Side-chain swaps in a nanobody against a type 4 pilus biogenesis protein

The surface covered by this nanobody combined a patch of beta strand, bearing small alanines, a tryptophan and an arginine, with several leucine-bearing loops around it. It belonged to a type 4 pilus biogenesis protein from Neisseriaceae, of which the sequence here may be one domain. All structures and binding outcomes were computed, not measured.

Target sequence: MMTTPDAPAKTLFLKIEDQAMLYHCYMPFLTHGGLFVPTEDLPDLGDEVFLSVEIGGENHVLPVRAAWINPARTSAQRPRGVGLAFGTQEACQKLKSLIEAELGNDIRSDRLTFTL

Starting nanobody: QVQLQESGGGLVQPGGSLRLSCAASGDISLFEIMGWYRQSPGKQRELVATIVRSGYIYHVYSVKGRFTISRENAKNAWYLQMNSLKPEDTGVYYCHALDEEFNVSWGQGTQVTVSS

In silico complex, binder last:
């Protein structure tokens, strides 16, 4: 029996220390944005989890959904981890705006990220 | 919730081809992510190929040049053309989607067996 979605048990942690890491982790191809978390602790696709992310010394905690799995490291550009889709909640959309302001023109770059 | 159904699996000789189809009950033009995962016996489910809403396509390195993902929005379907099949491609292939409401759906899986 699948666990119910109203009982999330997991928080994933991400510290983004510079713009290069922010670029590699950001998932601009999702309508509401998302962040990839390199981690050994993989949820299942579709799981609702919390993301605790530190950017520029500021911590953000938001509900997200697992939308992308790299199950094993296949190259330096493809670490093991999970891509987390943002929802429409205000906290998610404020963070999306902050990230996109920081990345600027890099949002349209075709350089590889950890996902696309 | 969107329902997904795979078809097109089967037994094929090495070097052969198969075309997998995923039919969706919803309007796929609104989906954020459409794709294919596979699972070999005793291994974790792994990403094979993805097409995102904007049309960007990703293929995992091991299938690049041999497999091609595509979609037909008018038919609410996406496909995996698999050429030059190898025994290591054997597994259960699942289609998956992230819909416009951030729900993740999976198909039931279709068996692909590559063996002489």
């Amino acid at each position: 029996m699948m666990t119910t979605p109203d009982a999330p048990a997991k928080t994933l942690f991400l510290k983004i220390e510079d713009q290069a890491m922010l670029y590699h982790c950001y998932m601009p191809f999702l309508t509401h944005g998302g962040l990839f978390v390199p981690t050994e602790d993989l949820p299942d696709l579709g799981d609702e989890v919390f993301l605790s992310v530190e950017i520029g010394g500021e911590n953000h905690v938001l509900p997200v959904r697992a939308a992308w799995i790299n199950p094993a490291r296949t190259s330096a550009q493809r670490p093991r981890g999970v891509g987390l889709a943002f929802g429409t909640q205000e906290a998610c959309q404020k963070l999306k705006s902050l990230i996109e302001a920081e990345l600027g023109n890099d949002i349209r770059s075709d350089r590889l990220t950890f996902t696309l | 919730q969107v329902q997904l159904q795979e078809s097109g699996g089967g037994l094929v000789q090495p070097g052969g081809s198969l075309r997998l189809s995923c039919a969706a009950s919803g309007d796929i033009s609104l989906f954020e992510i459409m794709g294919w995962y596979r699972q070999s016996p005793g291994k974790q489910r792994e990403l094979v190929a993805t097409i995102v809403r904007s049309g960007y396509i990703y293929h995992v390195y091991s299938v690049k040049g041999r497999f091609t993902i595509s979609r037909e929005n008018a038919k609410n379907a996406w496909y995996l053309q698999m050429n030059s099949l190898k025994p290591e491609d054997t597994g259960v292939y699942y289609c998956h989607a992230l819909d416009e409401e951030f729900n993740v759906s999976w198909g039931q899986g279709t068996q692909v067996t590559v063996s002489s």

Residues are numbered sequentially along each chain, not by an antibody scheme. In the starting model, the binder's CDR1 met target L30, T31 and A67, while CDR2 lay against target F29, W68, R78 and L116. CDR3 reached target L45, G46, R65 and A67, and framework residues Y37 and W106 also leaned on L45. Each trial applied swaps to the best binder so far, called the reference, and was compared with it.

Trial 1. The I33R+F102W variant was predicted to bind far more weakly than the reference and was dropped. Binder I33, in CDR1, had packed against target L30 and A67, and F102, in CDR3, had made a backbone hydrogen bond to target R65. The variant could not be placed reliably on the target. A charge on a nonpolar patch or an oversized ring could each have been responsible.

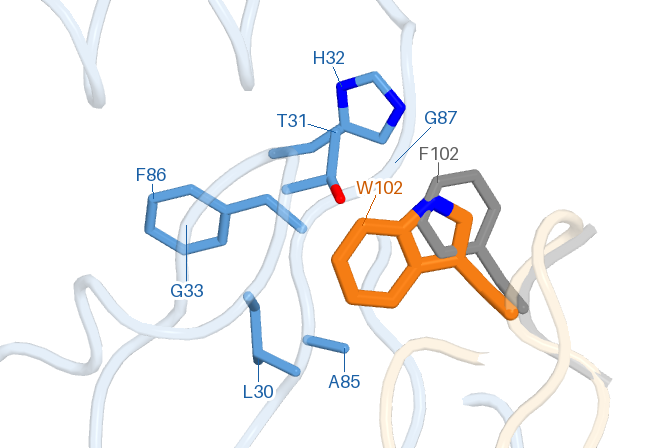
F102W, with the variant overlaid on the earlier design's pose near target L30, T31, H32 and A85, shows the old side chain in gray, the new one in orange and target residues in blue. Each close-up shows one of several predicted models, with close polar atoms joined by dashes; only those that persist from model to model count as bonds in the text.

Trial 2. With T50V in CDR2, predicted affinity roughly matched that of the reference, which stayed. Threonine and valine have similar branched shapes, and both rested on target W68, suggesting that the hydroxyl was dispensable. Elsewhere, binder Y58 gained a hydrogen bond to target R78, while binder N103 lost one to target R65.

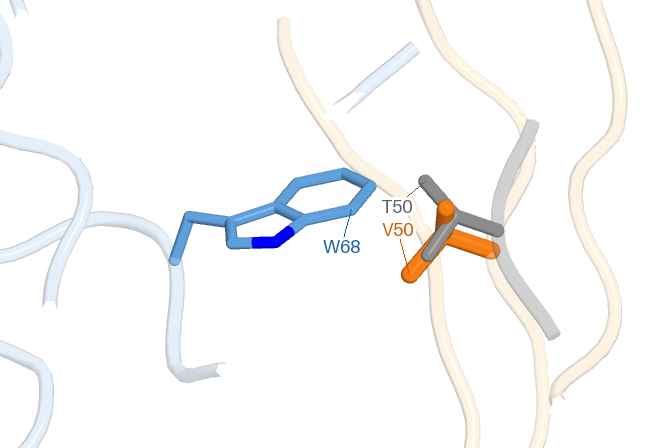
T50V is shown beside target W68.

Trial 3. Given R53K+I57V, the variant was expected to surpass the reference by a wide margin, and it became the new reference. Both swaps lay in CDR2. Lysine, like arginine, only grazed target T31, and V57 brushed target L116 where isoleucine had made no steady contact. Binder Y58 gained a hydrogen bond to target R78, but that had also appeared in trial 2 without benefit. These contacts did not explain so large a gain, and neither swap could be credited alone.

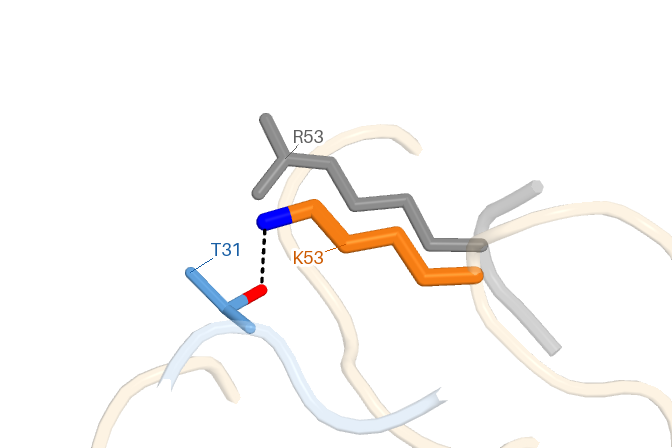
R53K is shown beside target T31.

Trial 4. In this binder, Y56H+Y58P reduced predicted binding and was not kept. H56 packed against target L116, which tyrosine had only skimmed. P58 also met L116, but gave up the old ring's packing on target W68 and R78 and its hydrogen bond to R78. That loss was a plausible cause, though the swaps were not separated. Across the interface, the backbone hydrogen bond to target R65, made by binder E101 in the reference, passed to F102.

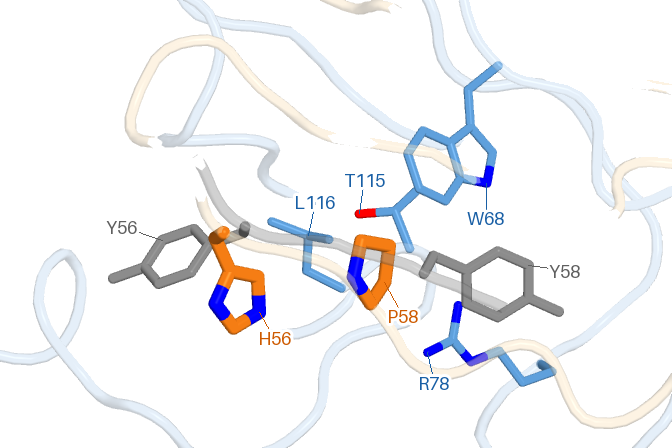
Y56H and Y58P are shown with target W68, R78 and L116.

Trial 5. Against the reference, the F102Y variant was predicted to bind more weakly and was set aside. The CDR3 phenylalanine had packed against target L30, R65, A67 and A85. Tyrosine packed on H32 and A85 instead, hydrogen bonding to the target backbone at T31 and H32 and, through its own backbone, to R65. Binder L98 lost target A67, and binder E101 and N103 lost their bonds to R65. The hydroxyl seemed to draw the ring from its nonpolar seat at a cost the new bonds did not repay.

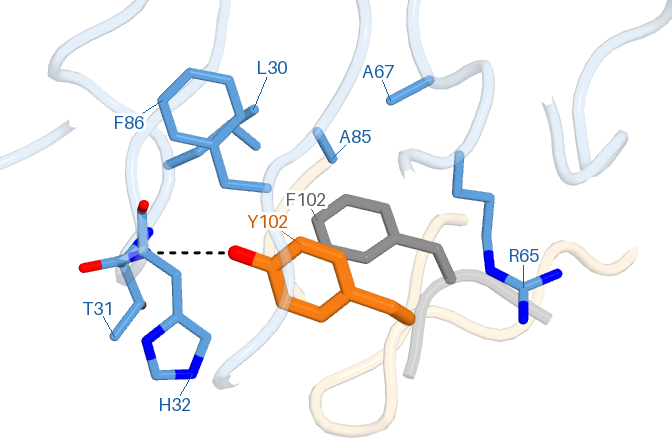
F102Y is shown among target L30, T31, H32, R65, A67 and A85.

Trial 6. With K53Q in CDR2, predicted affinity fell sharply, and the reference stood. Glutamine formed a hydrogen bond to target T31, which lysine had hardly reached, so the contacts did not explain the drop. Losing the positive charge may have mattered, although no partner for that charge was evident.

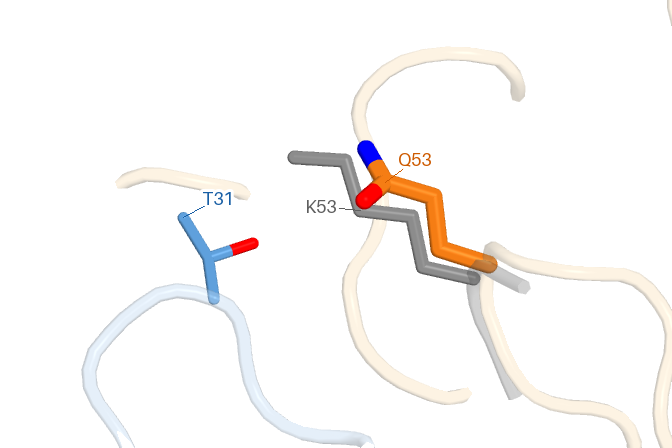
K53Q is shown beside target T31.

Trial 7. Given L98K, the variant was expected to fall far short of the reference and was discarded. This CDR3 leucine had packed against target A67, and with lysine no dependable binding arrangement emerged. An alanine methyl group offers nothing to compensate a buried charge, and the nearby target R65 may have added repulsion.

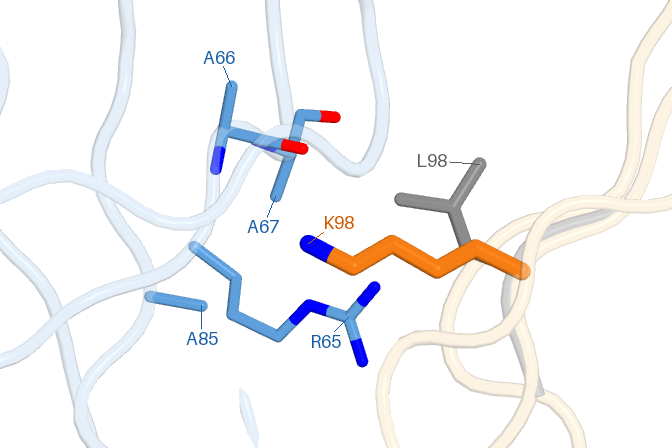
L98K is shown near target R65, A66, A67 and A85, with the variant overlaid on the earlier design's pose.

Trial 8. In this binder, N103Q weakened predicted binding and was not carried forward. The CDR3 asparagine had hydrogen bonded to target R65, whereas glutamine, one carbon longer, made only glancing contact. Binder L98 also lost target A67, F102 traded target L30 for H32, and the backbone bond to R65 again moved from E101 to F102. The amide apparently needed the shorter reach.

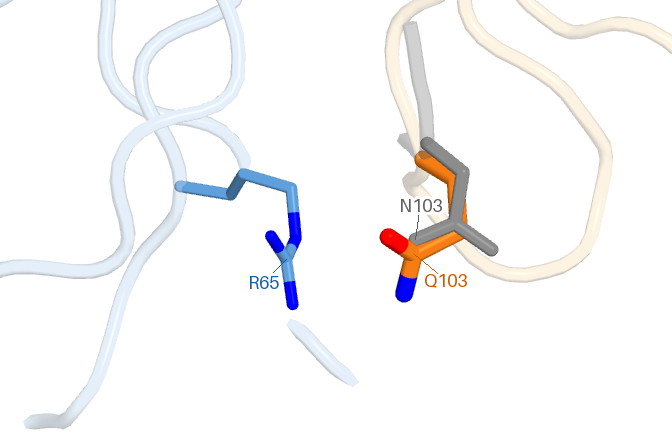
N103Q is shown beside target R65.

Trial 9. Compared with the reference, the S54N variant was predicted to bind more tightly, and it took over as the reference. Serine at this CDR2 position had no lasting contact with the target, while asparagine just reached target F29. The larger side chain may have filled a little space at the rim, but so light a touch was only a partial explanation.

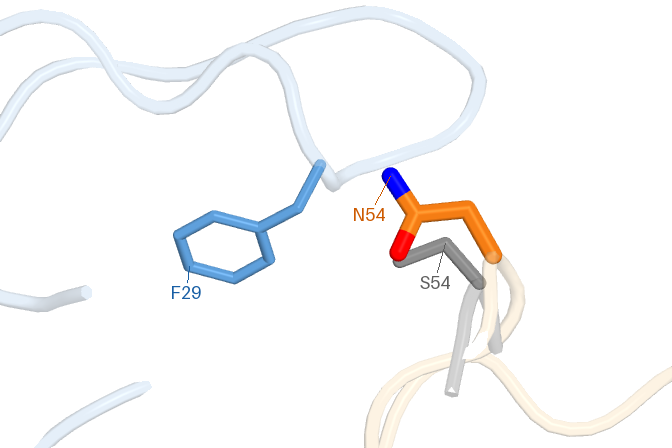
S54N is shown beside target F29.

Trial 10. With F102Y, now on the reference carrying N54, predicted affinity again decreased, and the swap was rejected. The ring once more left target L30, R65 and A67 to pack on H32 and A85, and its residue took over the backbone bond to R65 from binder E101. This time the bonds to target T31 and H32 were absent. Both tyrosine trials thus pointed to the lost nonpolar seating as the likely cost.

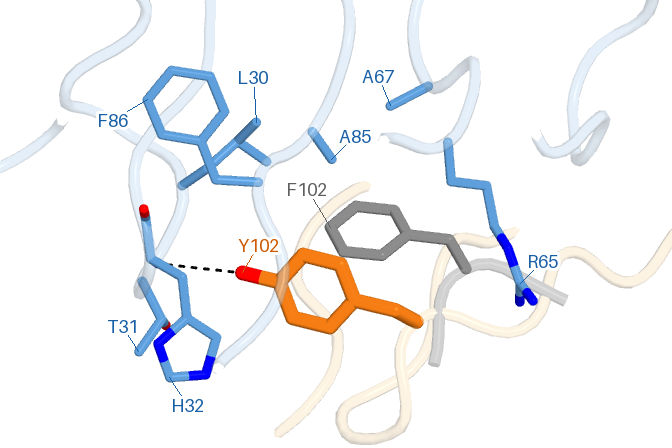
F102Y is shown with target L30, H32, R65, A67 and A85.

Trial 11. Given I33L in CDR1, the variant was expected to bind much less well than the reference and was dropped. Isoleucine had packed against target L30 and A67, whereas leucine only brushed those two, F29 and W68. Binder K53 lost a hydrogen bond to target T31 that it made in this reference, and binder L98 lost A67. Since the two isomers differ only in branching, shape appeared to matter here as well as hydrophobicity.

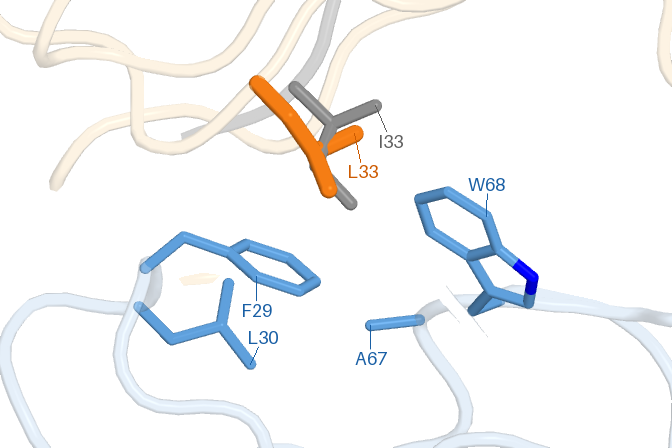
I33L is shown among target F29, L30, A67 and W68.

Trial 12. In this binder, V104T greatly reduced predicted binding and was not kept. The CDR3 valine had packed on target L45, while threonine sat against target G46. Binder H96 picked up L45, but L98 lost target A67 and F102 lost target L30. This was the exchange of trial 2 in reverse, yet here it mattered, probably because a hydroxyl is a poor partner for a leucine side chain.

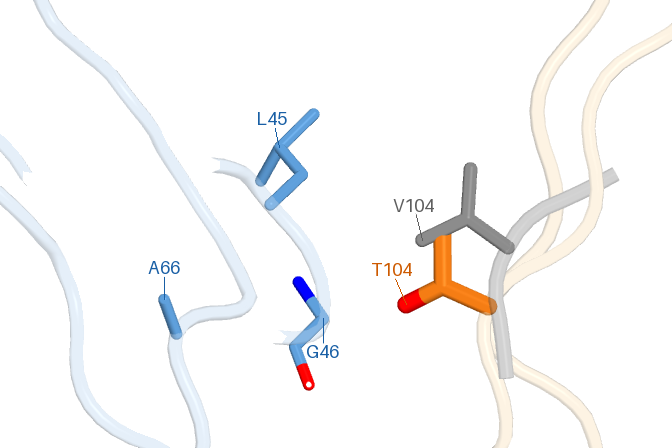
V104T is shown with target L45, G46 and A66.

Trial 13. Relative to the reference, the T50S+Y58A variant was predicted to bind far more weakly and was set aside. Both smaller CDR2 side chains still met target W68, but A58 lost the tyrosine's packing and hydrogen bond with target R78. As in trial 4, removing that ring accompanied a decline, though in neither trial was it the only swap.

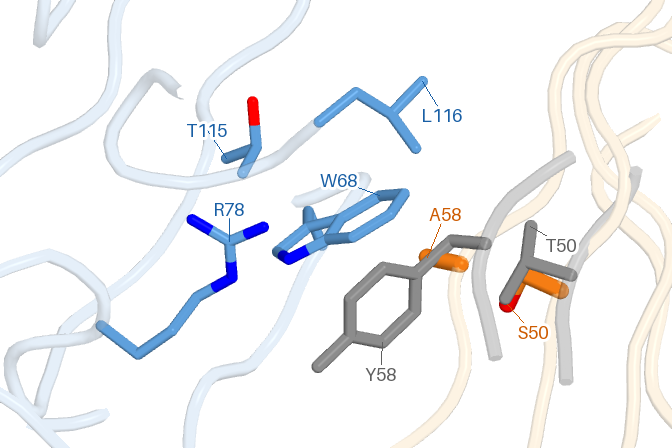
T50S and Y58A are shown with target W68, R78 and L116.

Trial 14. With N103W in CDR3, predicted affinity dropped steeply, leaving the reference in place. Tryptophan packed against target R65, replacing the asparagine's hydrogen bond, and neighbouring binder F102 lost its packing on target L30 and R65. Aromatic rings often pair well with arginine, but together with trial 8 this suggested that the position needed a compact hydrogen-bonding group.

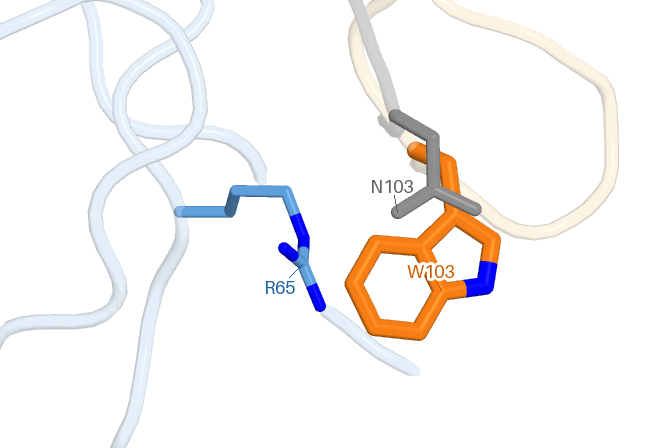
N103W is shown beside target R65.

Trial 15. Given Y56R in CDR2, the variant was expected to outdo the reference, and it replaced it. Tyrosine had only skimmed target L116, whereas arginine packed against it and hydrogen bonded to its backbone. Histidine had also packed there in the weaker double variant of trial 4, but without that bond. L116 ends the target chain as modelled, so attraction to its terminal carboxylate may have helped.

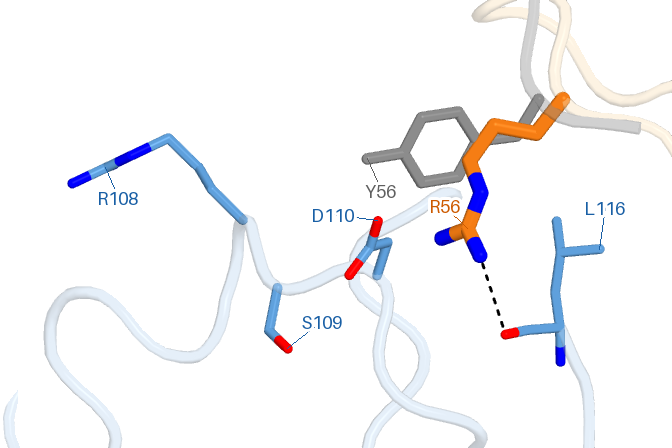
Y56R is shown with target R108, S109, D110 and L116.

Trial 16. In this binder, E32R severely weakened predicted binding and was discarded. The CDR1 glutamate had packed on target T31 and hydrogen bonded to both its side chain and its backbone. With arginine, no trustworthy model of the complex was obtained. Exchanging a negative hydrogen-bond acceptor for a longer, positive donor probably removed that anchor.

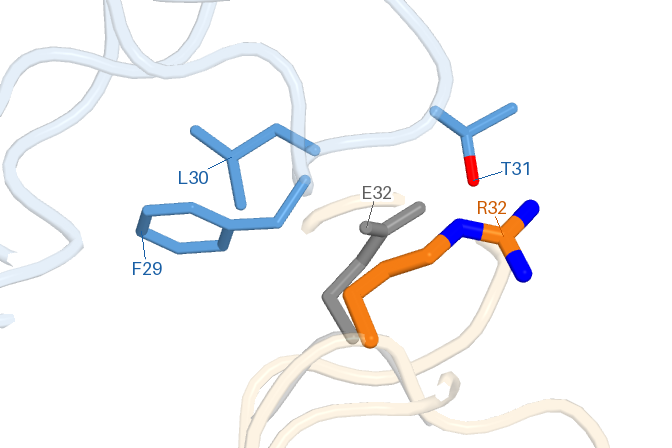
E32R is shown near target F29, L30 and T31.

The best design was the reference from trial 15, carrying R53K+S54N+Y56R+I57V, all in CDR2. It was predicted to bind far better than the starting nanobody, with a confidently modelled interface.

Final nanobody: QVQLQESGGGLVQPGGSLRLSCAASGDISLFEIMGWYRQSPGKQRELVATIVKNGRVYHVYSVKGRFTISRENAKNAWYLQMNSLKPEDTGVYYCHALDEEFNVSWGQGTQVTVSS

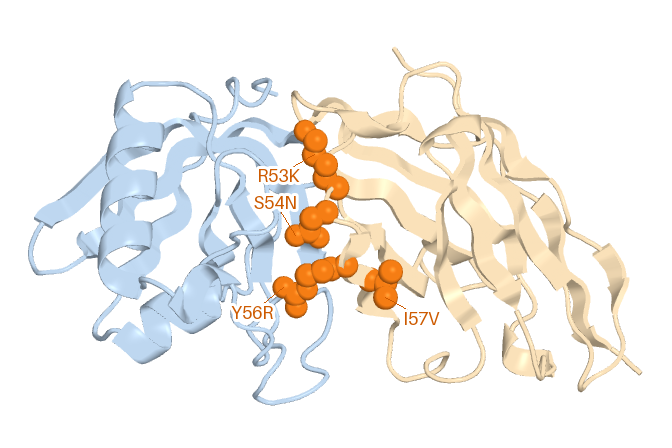
The whole final complex is shown with the target in pale blue, the binder in pale orange and the side chains that differ from the start as orange spheres.

For this target, the predictions favored closely fitted nonpolar side chains: binder I33, L98 and F102 over the patch around target L30, A67 and A85, and binder V104 against target L45. They favored specific polar partners alongside, with binder E32 on target T31, binder N103 and the E101 backbone on target R65, and binder R56 on target L116. In CDR2 they supported lysine at 53 (introduced with V57), asparagine at 54 and, less directly, tyrosine at 58 across target W68 and R78, while position 50 accepted threonine or valine.

They argued against charges or hydroxyls on the nonpolar patches, altered branching at binder position 33, longer side chains at 103, glutamine at 53 and charge reversal at 32. A new hydrogen bond was not enough by itself to improve predicted binding, and the gains came from changes in CDR2 that left the nonpolar contacts intact.